A glutamate on one helix of a phage protein offers a binder both a charged side chain and a stretch of backbone to pair with. Beside it lie a second helix, a strand and the protein's C-terminal tail. The binder here is a nanobody, numbered sequentially along its chain. All structures and binding outcomes come from prediction, and none from measurement.

Target: MSKLSRTKGAAYERKVAGMLTEATGIIWRRRVRNHDGDSDVVCDDAALAHISIECKHANTLCLPAWWRQAQEQAGTGVPVLIYRQTGARGESVMIDAHHANASHWPVAGRHTIIMGWDTAMQWLREKIPSKITGPGYI

Starting nanobody: EVQLVESGGGLVQAGESLRLSCAASGSVSSIGAAGWYRQPPGKQREGVAAIYIGGNTKYAESVKGRFAISKANAKNTVYLQMNSLRPEDTAVYYCKVAYGGELYWGQGTQVTVSS

Structure prediction before any mutation:
Amino acid sequence: MSKLSRTKGAAYERKVAGMLTEATGIIWRRRVRNHDGDSDVVCDDAALAHISIECKHANTLCLPAWWRQAQEQAGTGVPVLIYRQTGARGESVMIDAHHANASHWPVAGRHTIIMGWDTAMQWLREKIPSKITGPGYI
Amino acid sequence: EVQLVESGGGLVQAGESLRLSCAASGSVSSIGAAGWYRQPPGKQREGVAAIYIGGNTKYAESVKGRFAISKANAKNTVYLQMNSLRPEDTAVYYCKVAYGGELYWGQGTQVTVSS
Repeated sequence: MSKLSRTKGAAYERKVAGMLTEATGIIWRRRVRNHDGDSDVVCDDAALAHISIECKHANTLCLPAWWRQAQEQAGTGVPVLIYRQTGARGESVMIDAHHANASHWPVAGRHTIIMGWDTAMQWLREKIPSKITGPGYI
Repeated sequence: EVQLVESGGGLVQAGESLRLSCAASGSVSSIGAAGWYRQPPGKQREGVAAIYIGGNTKYAESVKGRFAISKANAKNTVYLQMNSLRPEDTAVYYCKVAYGGELYWGQGTQVTVSS
């Protein structure tokens, strides 16, 4: 079993989905994975389909590899890597610096930013379209 | 299991105020994001106001400046202060609360604003 397979966990993905739900007021769920792939945490609304969540929980951090995987899985969307090293006090969140501030970082794919959970949730809520008014959104 | 108890609705005249309350009952340590929705007669349910864990708020354009959402964390209660009410604010109002990774809805409370 590789070190990368140790970062998989249905339980961790469910925990992150619950934390996202509480922070955003929008349902996030673990996507049921196929035999060959990692599960994602997804929002069921198409308006947020551009947000691609990757979750990693591991003893040893492999951030360059994990970030590349998050970028590949996001495609043209917005990659968000949520991770926790064993023993850490909380989750860390990596995004492209372009998505944090496009004026300061006008080119995507060059720089990353790592945020604590509360900061990342404030950022994420600002990326949710303001026109979402359905029963699952505010 | 969490249950939401809504109160404060009723019949009022245009220009008057109401305060809606939504209390989370049961073994609840703290609620996450919360909000108010409304369903006007013959229309779809729509979002009215939201308050998030960090305290920031969001409002529908039609209620900005008239309605204020707030939260009393010690009581696990969400409020909607509705000032300068108009007949078009007539609706069934529902609270929504995130807790334990799930969303909970109140049963709704009627607000009727007569001209």

The glutamate is the target's E22. At the outset, the binder's A33 in CDR1 and G100 and G101 in CDR3 hydrogen-bond to it through their backbones. Binder Y52 in CDR2 rests against target T24 and R125, while framework Y37 lies along the tail at P135, Y137 and I138. Each mutant is compared with the working design, the best so far, and all replacements are in the binder.

In silico, G32R with G35L and A98V should sharply lower affinity. Originally, the CDR1 glycines graze target E22 and I138, and A98 in CDR3 sits against E22. The mutant has no reliable placement. Added bulk may crowd the interface, though no single replacement can be blamed.

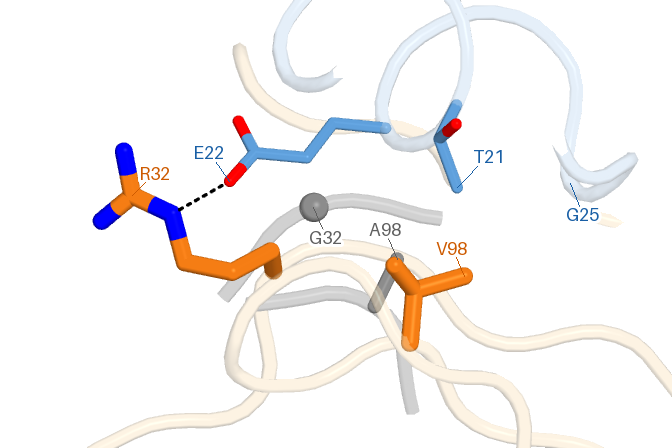
A98V and G32R near target T21, E22 and G25, with old side chains gray, new ones orange and target residues blue. Here and below, any dashes link polar atoms that lie close in one sampled model; the text goes by what most predictions agree on, which may be fewer bonds.

The G35F and G100Y variant is predicted to lose much of its affinity. Aromatic rings replace one glycine near target I138 and another whose backbone bonds to E22, and no convincing complex emerges. Either ring might be hard to accommodate.

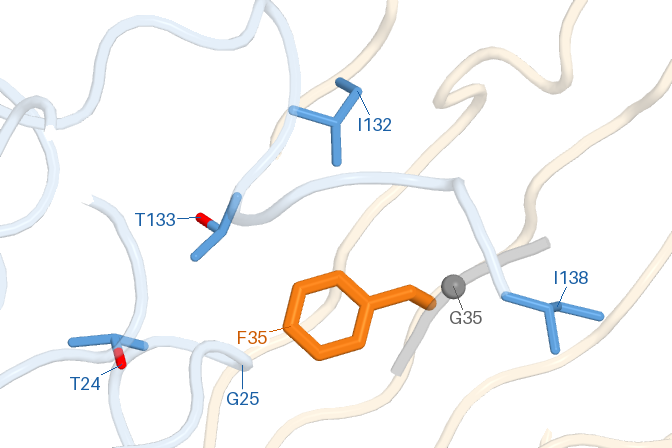
G35F near target T24, G25 and I138.

With A33S and Y52F, the binder is expected to grip far worse. A hydroxyl appears at the residue paired with target E22, and another disappears from the ring against T24 and R125. Small as these changes are, the binding geometry becomes uncertain.

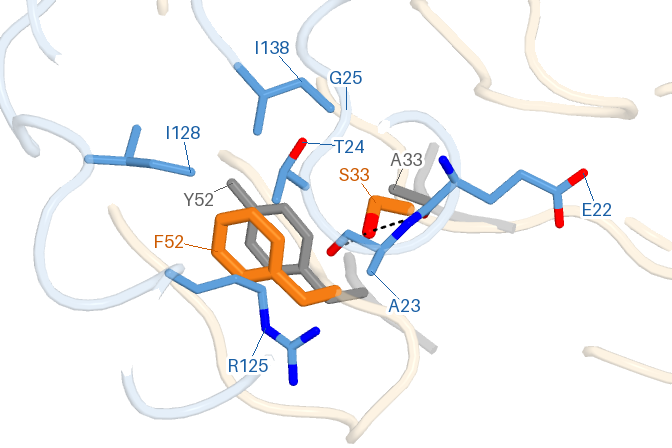
Y52F and A33S near target E22, T24 and R125.

The computed outcome of I53T is a loss of binding. This CDR2 residue only brushes target E22 and A23 as either isoleucine or threonine, although threonine also approaches R125 and binder N56 gains a hydrogen bond there. The contacts do not explain the loss.

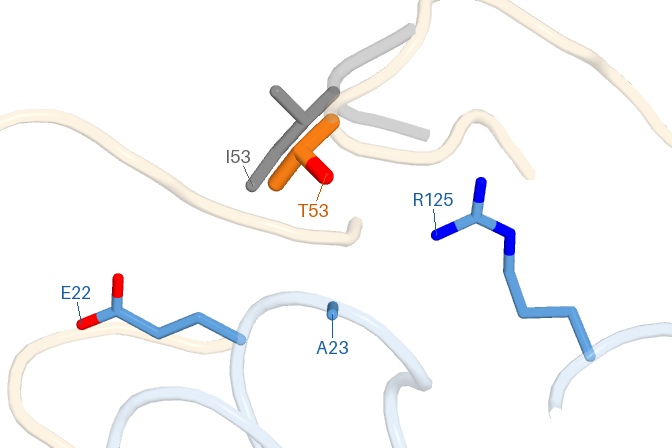
I53T near target E22, A23 and R125.

Y99D falls far behind the working design in predicted binding. The CDR3 tyrosine has only glancing contact with target E22, yet the aspartate mutant finds no dependable pose. Repulsion between carboxylates is one possible cause, and loss of the ring's support for the loop is another.

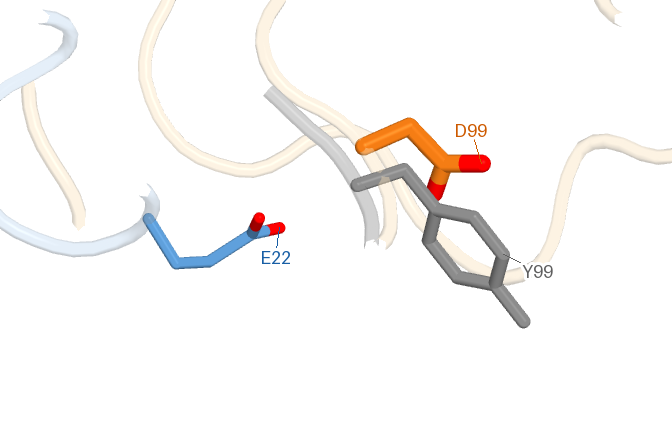
Y99D beside target E22.

In silico, N56D should raise affinity. The CDR2 asparagine merely skims target R125, whereas aspartate forms a salt bridge with it. Because the side chains are nearly the same shape, the gain probably comes from the complementary charge. This mutant becomes the working design.

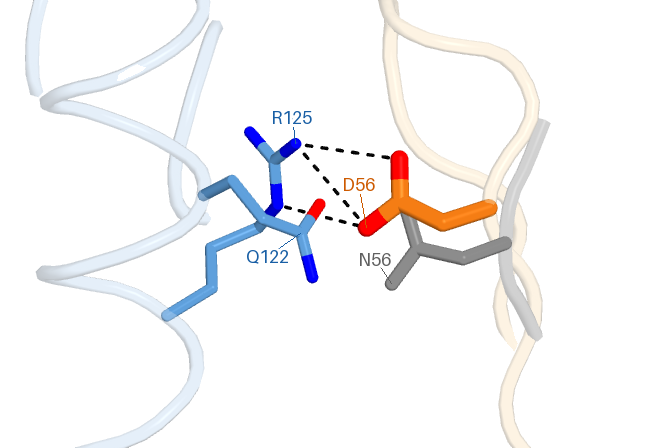
N56D near target Q122 and R125.

The K96I and A98K variant suffers a large predicted loss of affinity. In the working design, K96 in CDR3 lies against target I138 and hydrogen-bonds to the backbone of P135 and Y137. Isoleucine cannot make such side-chain bonds and keeps no lasting contact. The binder adopts a different pose, with residue 98 leaving E22 for target D45 and A46.

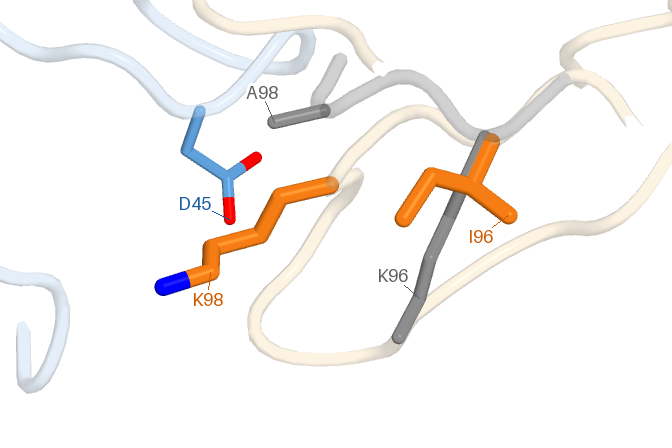
A98K and K96I near target D45, with the old binder laid onto the new pose.

With A33Q, Y52D and L103I, the modelled grip is much weaker. These replacements disturb the backbone partner of target E22, the ring against T24 and R125, and the CDR3 leucine that covers T21, G25 and I27. The complex cannot be placed reliably, and their effects cannot be separated.

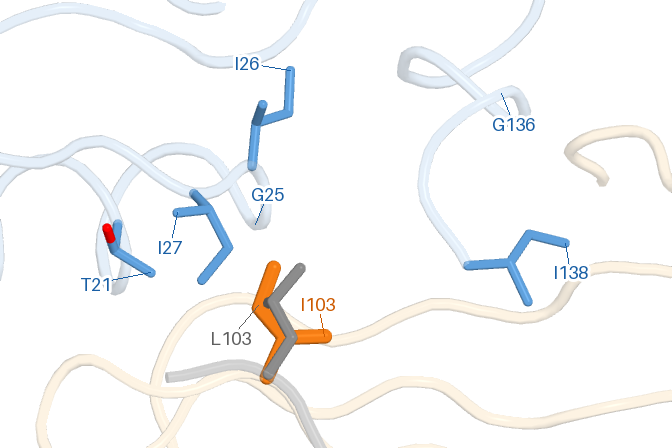
L103I near target T21, G25 and I27.

The predicted outcome of A33S with D56N is a large loss of binding. D56N gives up the bridge to target R125, leaving the starting sequence with only A33S added. The start has a defined pose and this mutant does not, which implicates serine. Its hydroxyl may be poorly suited to the close backbone pairing with E22.

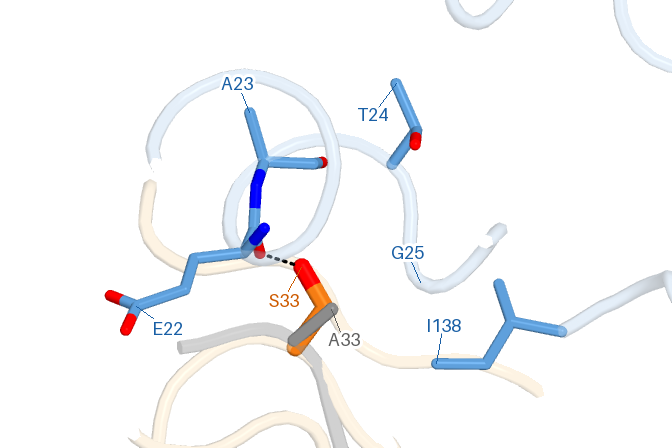
A33S near target E22, A23 and T24.

Set against the working design, A33G with A34Y and K58S is computed to bind far worse. Glycine loosens the backbone that pairs with target E22, tyrosine adds bulk near I138, and serine removes a CDR2 charge from the fringe of R125 and I128. Any of these could account for the lack of a credible pose.

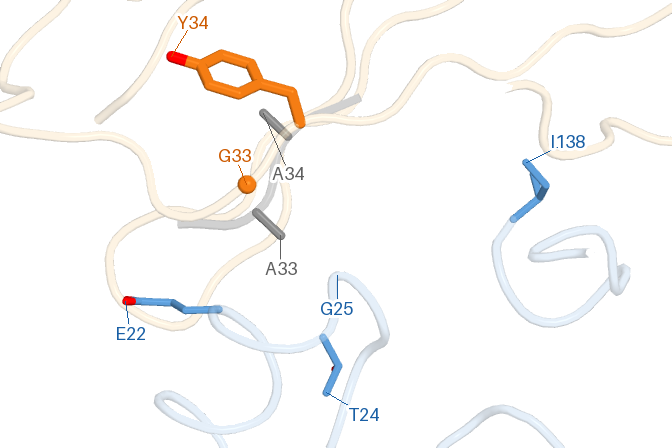
A33G and A34Y near target E22, T24 and I138.

In silico, K58R with G100R and G101S should raise affinity. Where lysine made only light contact, R58 lies against target I128 and hydrogen-bonds to the backbone of R125 and I128, as suits a guanidinium group rich in donors. R100 preserves the backbone bond to E22, and S101, like the glycine before it, sits loosely near G18 and T21.

The combination prevails despite losing the contacts of binder A98 with E22 and L103 with T21, and the salt bridge from binder E102 to target R29. All three replacements enter the working design.

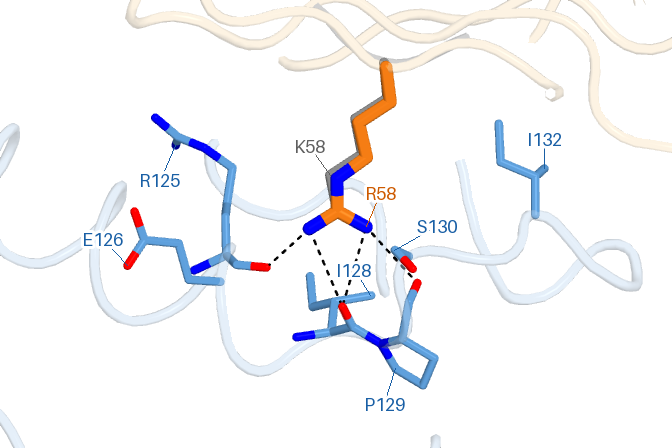
K58R near target R125, I128 and P129.

The I53L and K96R variant gains predicted affinity. Leucine rests against target E22, as isoleucine now does in the working design. R96 settles against G136, giving up lysine's contact with I138 and its bonds to the tail backbone. Elsewhere, binder S101 gains a hydrogen bond to the backbone of target G18, and Y37 loses its bond to I138. These trades do not clearly explain the gain, but both replacements are carried forward.

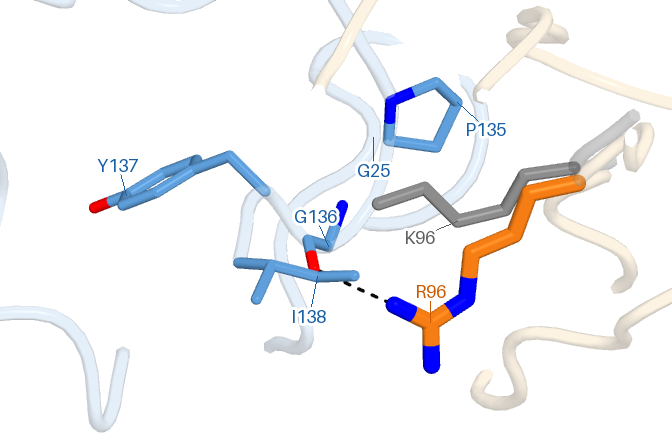
K96R near target P135, G136, Y137 and I138.

With G32K, the binder is expected to grip far worse. Glycine hardly reaches target E22, while lysine lies against it and forms a salt bridge. Binder Y37 regains its bond to I138, but L53 loses contact with E22. Displacing L53 or straining CDR1 may cost more than an exposed ion pair returns.

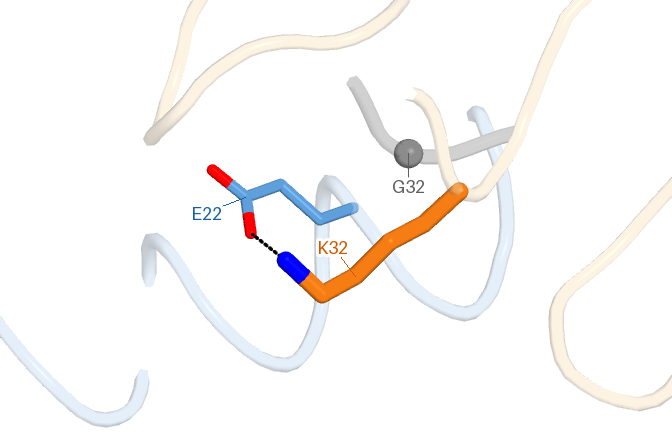
G32K beside target E22.

The modelled outcome of G35H with D56S and Y59F is a loss of binding. Histidine reaches target I138 and the CDR2 phenylalanine grazes it, where neither predecessor had stable contact, but serine forfeits the salt bridge to R125. The pose shifts: binder R96 bonds to the backbone of G25, while Y37 leaves Y137 and Y52 leaves T24. The missing bridge plausibly contributes, though it is not tested alone.

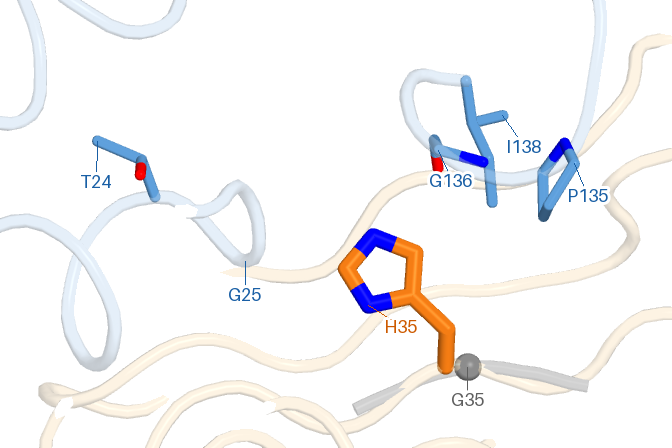
G35H near target T24, G25 and I138.

Y52S trails the working design by a wide margin in predicted affinity. Tyrosine spans target T24 and R125, whereas serine reaches only T24. As the binder shifts, A33 presses closer to E22 and L53 moves from E22 to A23, while Y37 loses its packing with Y137 and A98 its current contact with T21. The ring appears to help seat the whole interface.

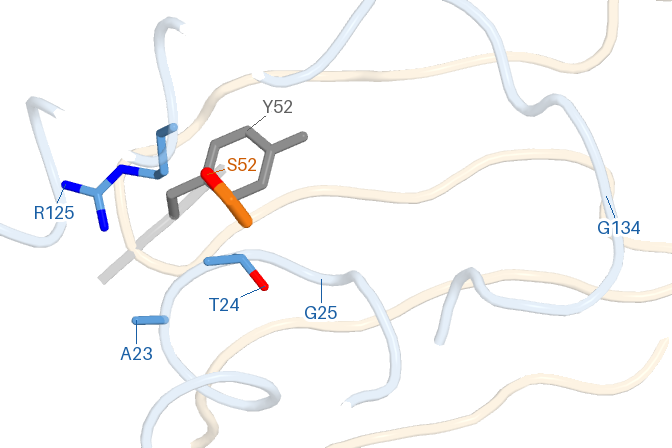
Y52S near target A23, T24 and R125.

In silico, S101G should lower affinity. Serine's hydrogen bond to the backbone of target G18 gives way to a bond from the glycine backbone to E22, and binder A98 loses contact with T21. This reversal isolates one member of an earlier combination, and suggests that serine helps hold CDR3 against the helix.

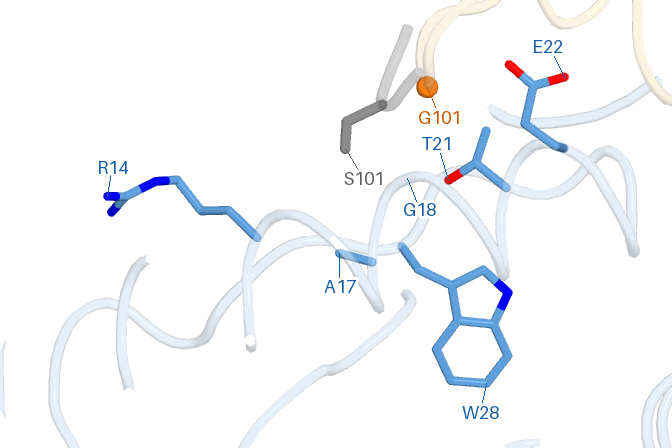
S101G near target G18, T21 and E22.

The R96K, A98L and R100D variant is predicted to lose affinity heavily. It alters residues that meet target G136, T21 and E22, and yields no trustworthy pose. Lysine served at position 96 in earlier working designs, so suspicion falls on the bulkier leucine or the acid near E22, without settling on either.

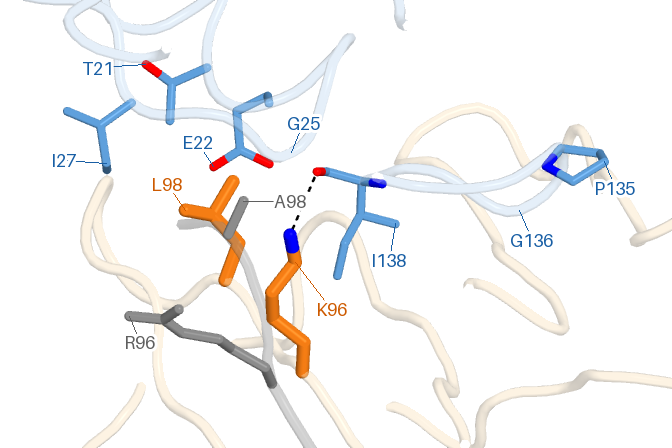
R96K and A98L near target T21, E22 and G136.

The best design overall carries I53L, N56D, K58R, K96R, G100R and G101S. It has a confidently modelled interface and far better predicted binding than the start.

Final nanobody: EVQLVESGGGLVQAGESLRLSCAASGSVSSIGAAGWYRQPPGKQREGVAAIYLGGDTRYAESVKGRFAISKANAKNTVYLQMNSLRPEDTAVYYCRVAYRSELYWGQGTQVTVSS

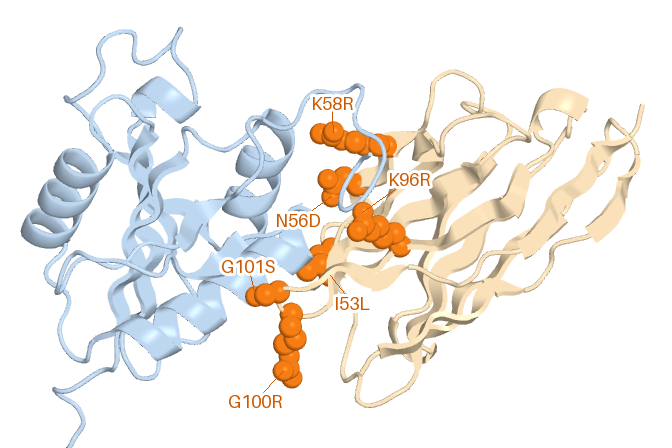
The final complex, with the target pale blue, the binder pale orange and side chains that differ from the start as orange spheres.

The predictions favor a binder that meets target E22 through the backbone of A33 and R100, with L53 alongside and S101 bonding to G18 on the same helix. Around target R125, they favor a tyrosine ring at binder position 52, an acid at 56 and, on evidence from a combined mutant, an arginine at 58 to reach the backbone of R125, I128 and P129. Binder Y37 and a long basic residue at 96 hold the tail. Small A98 and nonpolar L103 cover target T21, G25 and I27, and binder E102 pairs with R29 in the final model.

The predictions disfavor lysine at binder position 32, serine at 33 or 52, threonine at 53, aspartate at 99 and glycine at 101. Larger residues at 34, 35 and 98 also fare poorly, though they appear only alongside other replacements. Charge pairing helps predicted binding at target R125, but the salt bridge added at E22 accompanies a large loss, so a new contact is best judged together with what it displaces.